Client: The target is a bacterial cupin domain-containing protein. How can a binder cover the greasy side chains on its loops while satisfying the carboxylates and backbone groups beside them?

The target sequence: MTTSQYHVRGAQVPAYHPANHEGTSNQRLIGPAIGARNIEVVLGTIARGGGALPHAHPGVEQVCYLLEGSARAEVGGDSFDLQPGDACFFPADLFHVFTVTSEQPARVLVIYSPPYGEDPSRVVRP

The starting minibinder, of 86 residues: SREAKRLGLNPGEAAVYYMEKKKQKLEIFKAMLVRSEEYAAELGGDPKENYLGNIEILKAMIVSLEADIANGPSSVKDADDDASIA

In silico complex, binder last:
Amino acid sequence: MTTSQYHVRGAQVPAYHPANHEGTSNQRLIGPAIGARNIEVVLGTIARGGGALPHAHPGVEQVCYLLEGSARAEVGGDSFDLQPGDACFFPADLFHVFTVTSEQPARVLVIYSPPYGEDPSRVVRP
Amino acid sequence: SREAKRLGLNPGEAAVYYMEKKKQKLEIFKAMLVRSEEYAAELGGDPKENYLGNIEILKAMIVSLEADIANGPSSVKDADDDASIA
């Protein structure tokens, strides 16, 4: 059976728990480890009441695409609810909040450009 | 401080460590402000207003952090949360 670094099997990706994201279990699907230079893709599983405390990513754009569950997002003074199939955009440098509101965990596909990689210089708190 | 203890720093080392972290954070905020001002100049409508709001937040945080840095090195936590009455 032929394997390829460009084919990521999600079930084989180890999960990690990002700092200051209580109740979050992430799997980095696409990133620098397989040669991606300008994008990073993370699959997050986030418990009710969990999510991101207010923060911003200096110079990094972020998309959240909701696969399961429900969530509330706040960015730049705007606030809105997400349901499965929705996407939201967090512009670079803007402070935002993302909070799971469903009883079951939310599953969220997160895209960063350029990669965030839990780099301390690419996240700040108010 | 828990981070200084986890790194095995004595009080003097911890004070230098946290002062360096504050200066790094200040540089990050300043870069964010410059980019935000550049982007806001290119935008209109609600997207511009969102950036203008964020710019005001960044300016306030920069002023606060500059004042904290000017008060000198300390191993204590940021006192901004406690300073409100004088």
């Amino acid at each position: 059976m032929t394997t390829s670094q460009y084919h990521v099997r999600g079930a084989q990706v180890p999960a990690y728990h990002p700092a200051n994201h209580e109740g979050t279990s992430n799997q980095r699907l696409i990133g620098p480890a397989i040669g991606a230079r300008n994008i990073e893709v993370v699959l997050g599983t986030i418990a009710r009441g969990g999510g991101a405390l207010p923060h911003a990513h200096p110079g990094v754009e972020q998309v959240c695409y909701l696969l399961e569950g429900s969530a509330r997002a706040e960015v730049g003074g705007d606030s809105f609810d997400l349901q499965p199939g929705d996407a939201c955009f967090f512009p670079a440098d803007l402070f935002h909040v993302f909070t799971v509101t469903s009883e079951q965990p939310a599953r969220v596909l997160v895209i960063y450009s350029p990669p965030y990689g839990e780099d301390p210089s690419r996240v700040v708190r108010p | 401080s828990r981070e200084a203890k986890r790194l095995g720093l004595n009080p003097g080392e911890a004070a230098v460590y946290y002062m360096e972290k504050k200066k790094q954070k200040l540089e990050i905020f300043k870069a964010m402000l410059v980019r935000s001002e550049e982007y806001a100049a290119e935008l209109g409508g609600d997207p511009k207003e969102n950036y203008l709001g964020n710019i005001e937040i960044l300016k306030a945080m920069i002023v606060s952090l500059e004042a904290d840095i000017a008060n000198g090195p300390s191993s204590v936590k940021d006192a901004d949360d406690d300073a409100s009455i004088a």

Consultant: It needs close nonpolar packing, plus partners for the polar groups it takes out of water. Every structure here, like every gain, loss or tie, is a computational estimate rather than a measurement.

Client: Should the binder mutant Phe29→Trp/Arg35→Pro/Asn50→Ser be considered a gain-of-binding variant? Phe29 rests on target Val124, Arg35 pairs with target Asp93, and Asn50 meets target Gly76 and Asp78.

Consultant: No, it is predicted to lose heavily, with no reliable bound arrangement. Proline removes a salt bridge and may disrupt helix 2, though the three effects cannot be separated.

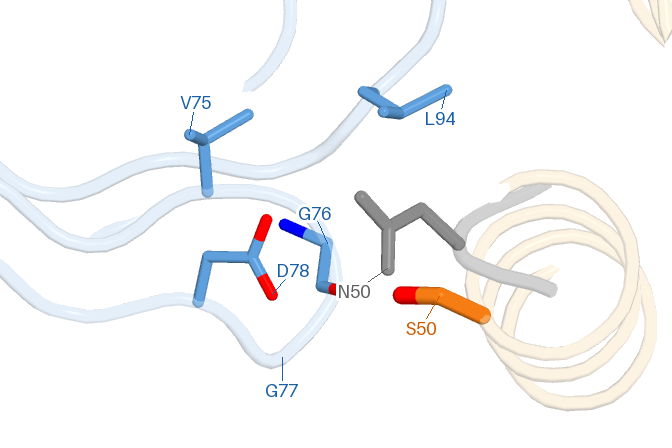
Asn50→Ser overlaid on the earlier pose near target Gly76 and Asp78, with the old side chain gray, the new orange and target residues blue. The close-ups each come from a single predicted structure, whose polar contacts are dashed; the description keeps to bonds found in a majority of the models.

Client: Good or bad for binding: Glu49→Arg? Glu49, in helix 3, has no steady partner.

Consultant: Good, by prediction, and this becomes the working design. Arg49 has no steady partner either, although binder Lys25 now touches target Val124. Reversing the charge may suit the target's acidic residues.

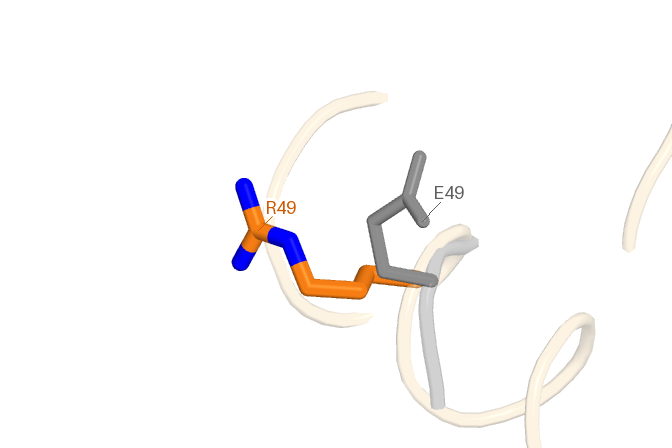
Glu49→Arg, with no target residue close enough to draw.

Client: State how Lys25→Arg/Ser84→Pro/Ala86→Val alters the interaction. Lys25, in helix 2, contacts target Val124 and Arg125. In the binder's tail, Ser84 grazes target Asn20 and Ala86 holds nothing.

Consultant: The modelled interaction is enhanced, so all three stay. The pose shifts and Arg25 has no lasting contact. Pro84 nestles against target Ala52, His55 and Val123, Val86 meets target Ile46 and Phe98, and both make backbone hydrogen bonds. A stiffer, greasier tail plausibly supplies a second anchor.

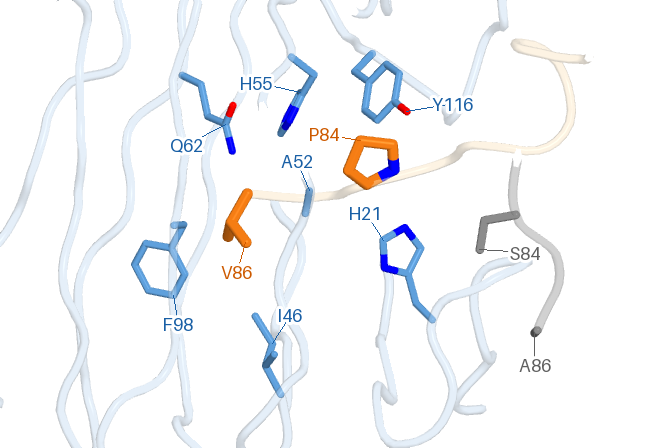
Ala86→Val/Ser84→Pro near target Ile46, His55 and Phe98, with the old binder overlaid on the new pose.

Client: Would you expect Phe29→Ala/Arg49→Tyr/Val86→Ser to destabilise the complex? Phe29 touches target Val124, Arg49 now pairs with target Asp78, and Val86 contacts target Ile46 and Phe98.

Consultant: Yes, it is likely much destabilised. The binder shifts, and Ala29 and Tyr49 lack partners. Ser86 makes backbone hydrogen bonds to target His55, His57 and Gln62, which probably cannot repay the lost packing and salt bridge.

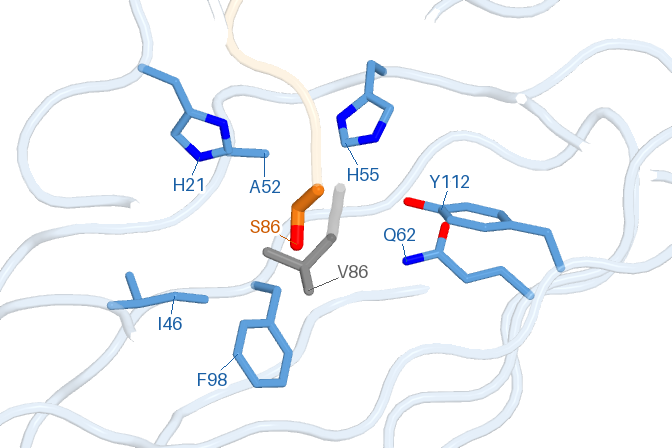
Val86→Ser among target Ile46, His55, Gln62 and Phe98.

Client: How would Arg35→Trp/Ile57→Trp/Leu58→Pro change engagement? Arg35 pairs with target Asp93, while Ile57 and Leu58 in helix 3 cover target Phe95.

Consultant: It greatly weakens predicted engagement, leaving no dependable pose. A proline within the helix, added bulk and the lost charge could each contribute.

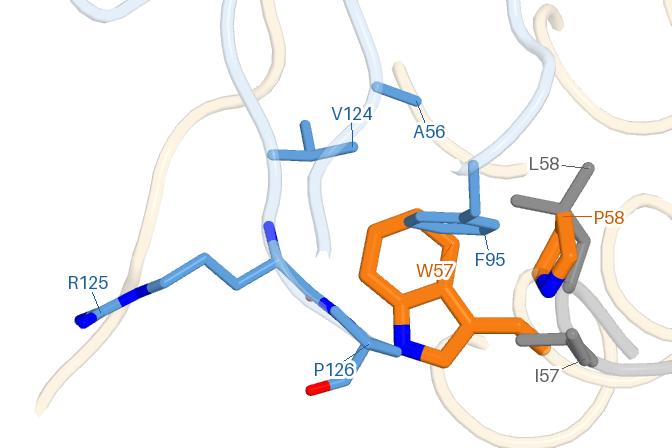
Ile57→Trp/Leu58→Pro overlaid on the earlier pose near target Phe95 and Pro126.

Client: Is Leu58→Ala alone, at that same contact with target Phe95, a gain-of-binding mutant?

Consultant: No, computed binding falls sharply. Ala58 cannot reach the ring, and binder Met61 loses it too. Leucine's length appears necessary to hold this hydrophobic cluster together.

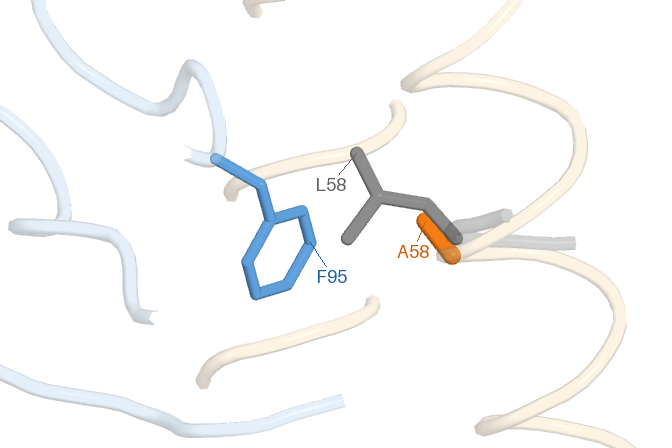
Leu58→Ala beside target Phe95.

Client: Good or bad: Phe29→Val/Asp46→Arg/Ile85→Leu? Phe29 touches target Val124, Asp46 in helix 3 sits near target Asp78, and Ile85 lies against target Asn26 and Ile46.

Consultant: Good, the predictions say, and this is the new working design. Arg46 turns repulsion into a salt bridge with target Asp78. Leu85 adds target Thr24, Val42 and Val110 while keeping backbone hydrogen bonds to target Gln62 and Tyr112. Val29 only brushes its partner. Better charge matching and fuller packing may both help.

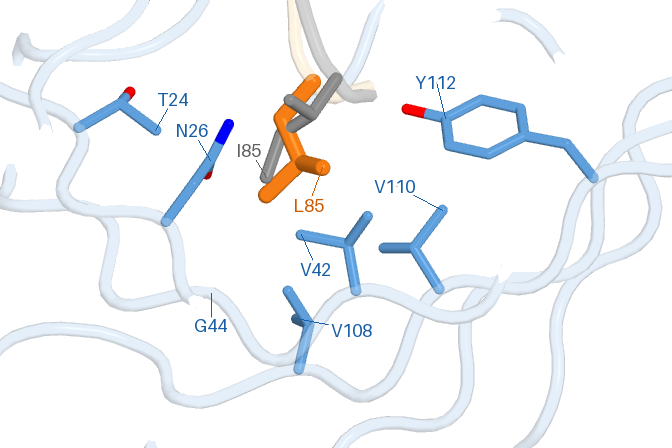
Ile85→Leu among target Thr24, Asn26, Val42 and Val110.

Client: How does Arg25→Tyr/Met32→Tyr/Val86→Leu alter the interaction? Arg25 now hydrogen-bonds to target Arg125's backbone, and Met32 in helix 2 touches target Pro58, Asp93 and Val124. Val86 sits among target Cys64, Phe90, Phe98 and Val110.

Consultant: The predicted interaction is greatly diminished, and no convincing complex forms. Tyr32 or Leu86 may be too large for an already snug space.

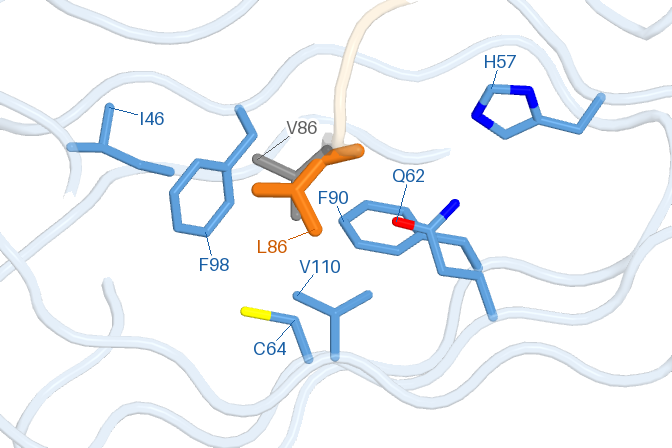
Val86→Leu near target Cys64, Phe90, Phe98 and Val110.

Client: Would Met32→Tyr/Asn54→Met/Val86→Ile destabilise the complex? Met32 and Val86 sit as before, and Asn54 in helix 3 hydrogen-bonds to the target backbone at Asp93 and Phe95.

Consultant: Yes, severe destabilisation is expected, again without a trustworthy pose. Methionine cannot replace asparagine's hydrogen bonds. Tyr32 recurs, but so does a larger residue 86, so blame remains uncertain.

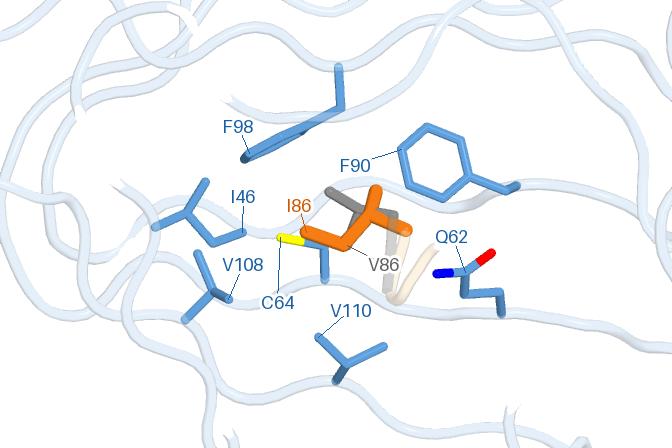
Val86→Ile near target Cys64, Phe90, Phe98 and Val110.

Client: How would Met61→Asn/Ala83→Tyr/Pro84→Tyr change engagement? Met61 in helix 3 covers target Phe95 and Pro126. Ala83 and Pro84 make backbone hydrogen bonds to target Ala19 and Tyr116, respectively.

Consultant: It weakens modelled engagement. Asn61 trades its packing for a hydrogen bond to target Arg125. The tyrosines find contacts, including target Pro18 and Leu53, but both earlier backbone bonds disappear. Fit may matter more than size here.

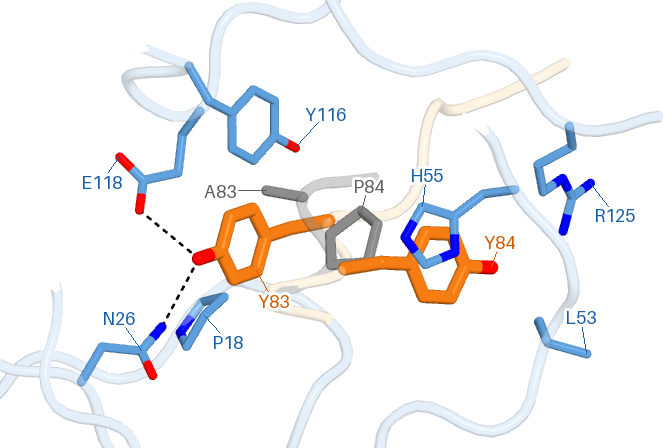
Pro84→Tyr/Ala83→Tyr near target Pro18, Leu53, His55 and Tyr116.

Client: Does Arg25→Lys gain binding? The arginine hydrogen-bonds to target Arg125's backbone.

Consultant: No, the predicted effect is neutral, so the working design stands. Lysine makes the same bond, suggesting either donor serves.

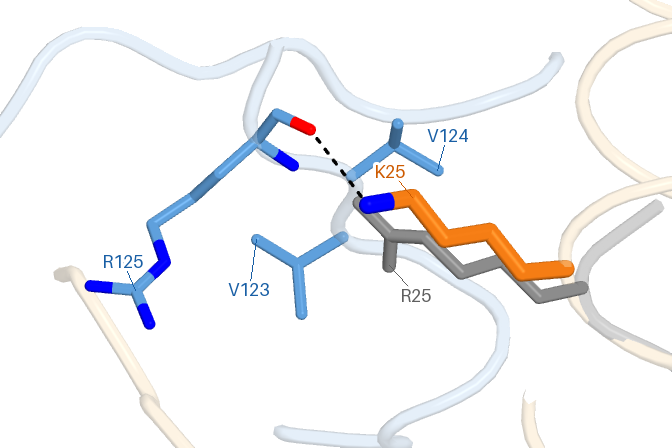
Arg25→Lys beside target Val123, Val124 and Arg125.

Client: Good or bad: Arg25→Lys/Lys77→Asn/Ala83→Val? Arg25 has that same bond, loop residue Lys77 has no partner, and Ala83 touches target Ala19 and Glu118.

Consultant: Neither, by prediction, and it is not adopted. Val83 keeps the backbone bond and adds target Pro18 and Pro120, while Asn77 stays free. The extra contacts bring no evident benefit.

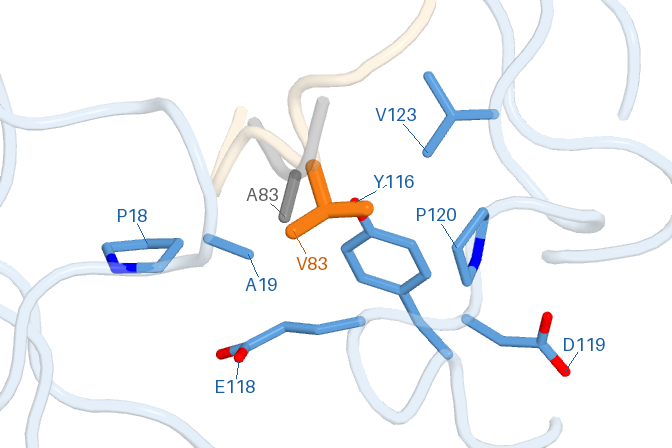
Ala83→Val among target Pro18, Ala19, Glu118 and Pro120.

Client: State how Arg35→His/Ile57→Leu/Pro84→Ile alters the interaction. Arg35 pairs with target Asp93, Ile57 touches target Phe95, and Pro84 meets target His21, Ala52, His55 and Val123.

Consultant: The computed interaction is diminished. Leu57 keeps its contact, but His35 makes no salt bridge, Ile84 misses target Ala52, and binder Ala83 releases target Ala19. Lost charge pairing or a looser tail could explain it.

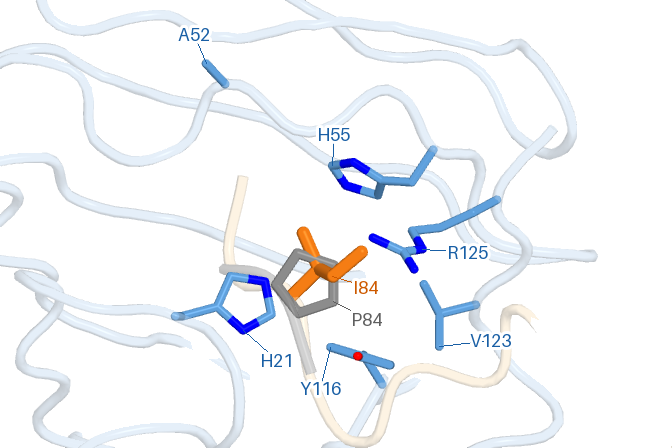
Pro84→Ile near target His21, Ala52, His55 and Val123.

Client: Would you expect Arg25→Lys/Arg49→Glu/Gly53→Ala to destabilise the complex? Arg25 bonds to target Arg125, while Arg49 and Gly53 in helix 3 currently lack partners.

Consultant: No, predicted stability stays about the same, and the working design is retained. Lys25 keeps the bond, and Glu49 and Ala53 stay out of contact. With binder Arg46 serving target Asp78, Arg49 may be dispensable.

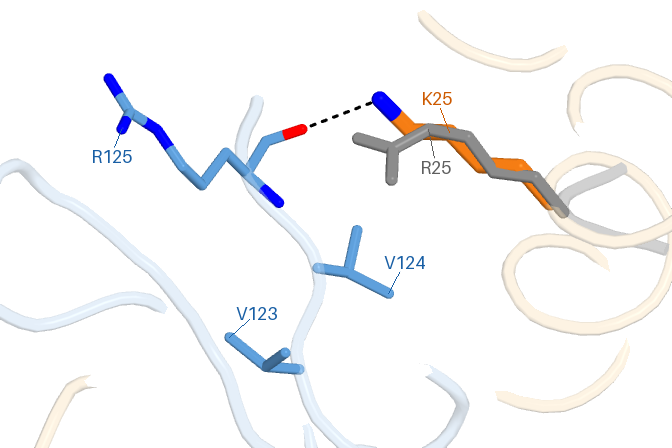
Arg25→Lys near target Val124 and Arg125.

Client: How would Arg46→Tyr/Asn50→Gln/Asn54→Met change engagement? Arg46 and Asn50 hold target Asp78, and Asn54 bonds to the target backbone at Asp93 and Phe95.

Consultant: It weakens engagement greatly in the model. Tyr46 and Gln50 hydrogen-bond to target Asp78, but the salt bridge is gone. Met54 lies against target Leu94 and Phe95 without the backbone bonds. Packing seems a poor substitute for these polar links.

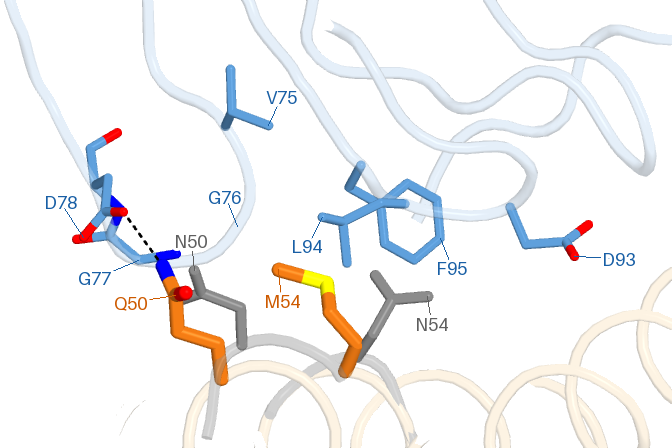
Asn50→Gln/Asn54→Met near target Asp78, Asp93, Leu94 and Phe95.

Client: Is Arg25→Lys/Glu42→Gln/Asn50→His a gain-of-binding mutant? Arg25 bonds to target Arg125, Glu42 in helix 2 is free, and Asn50 bonds to target Gly77 and Asp78.

Consultant: No, expected binding is level, and nothing carries forward. His50 drops the bond to target Gly77 but keeps target Asp78 and touches target Leu94, perhaps an even trade.

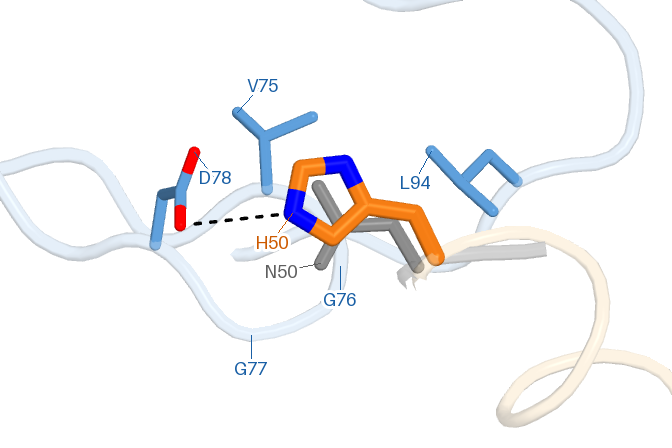
Asn50→His beside target Gly76, Asp78 and Leu94.

Client: Good or bad: Tyr51→Arg/Ile57→Gln/Asp82→Leu? Tyr51 in helix 3 contacts target Pro91, Ala92 and Leu94, and Ile57 touches target Phe95. Asp82 in the tail bonds to target His21 and pairs with target Arg125.

Consultant: Neither, as computed, so the working design stays. Arg51 retains the hydrogen bond to target Ala92's backbone, Gln57 still covers the ring, and Leu82 leans on target Arg125. These similar contacts may explain the tolerance.

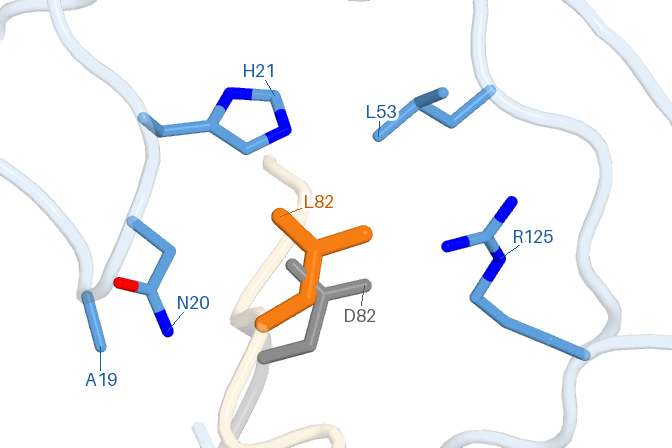
Asp82→Leu near target Asn20, His21 and Arg125.

Client: State how Arg25→Lys/Arg49→Glu/Pro73→Asp alters the interaction. Arg25 bonds to target Arg125, while Arg49 and loop residue Pro73 have no steady partners.

Consultant: The predicted interaction is enhanced, and all three are kept. Lys25 preserves the bond, and Glu49 and Asp73 stay out of contact. Elsewhere, binder Arg2 gains packing against target Asn20. The contacts do not really explain the gain. Asp73 may let the loop settle differently, but no mutant isolates it.

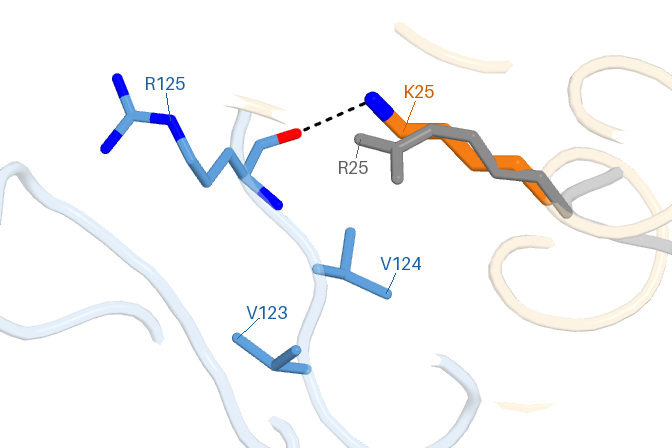
Arg25→Lys alongside target Val123, Val124 and Arg125.

Client: Which design is best overall?

Consultant: That last mutant, predicted to bind far better than the start. Its net substitutions are Phe29→Val/Asp46→Arg/Pro73→Asp/Ser84→Pro/Ile85→Leu/Ala86→Val, since binder positions 25 and 49 revert.

Its sequence: SREAKRLGLNPGEAAVYYMEKKKQKLEIVKAMLVRSEEYAAELGGRPKENYLGNIEILKAMIVSLEADIANGDSSVKDADDDAPLV

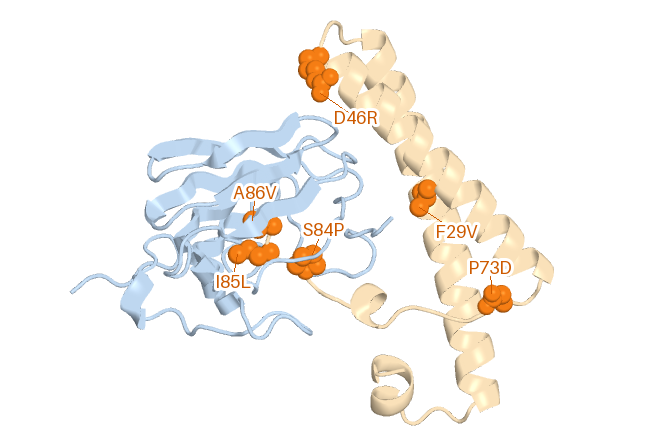
The whole final complex, with the target pale blue, the binder pale orange and side chains that differ from the start as orange spheres.

Client: So what does this target want from a binder?

Consultant: The predictions favor two anchors. On the helices, they favor aliphatic bulk around target Phe95, most clearly Leu58, supported by Met61, with Met32 against target Pro58 and Val124. Arg35 and Arg46 answer target Asp93 and Asp78, while Asn54's amide satisfies the target backbone. In the tail, they favor compact Pro84 against target His55, Leu85 reaching target Val42 and Val110, and Val86 against target Cys64 and Phe98. Binder positions 25, 50 and 51 accept some other hydrogen-bond donors.

They argue directly against shortening Leu58. From combined substitutions, and so less certainly, they also disfavor helical prolines, losing either arginine salt bridge, an acid facing target Asp78, tyrosine at binder position 32, methionine at 54, replacing Pro84, and a polar or larger residue in place of Val86.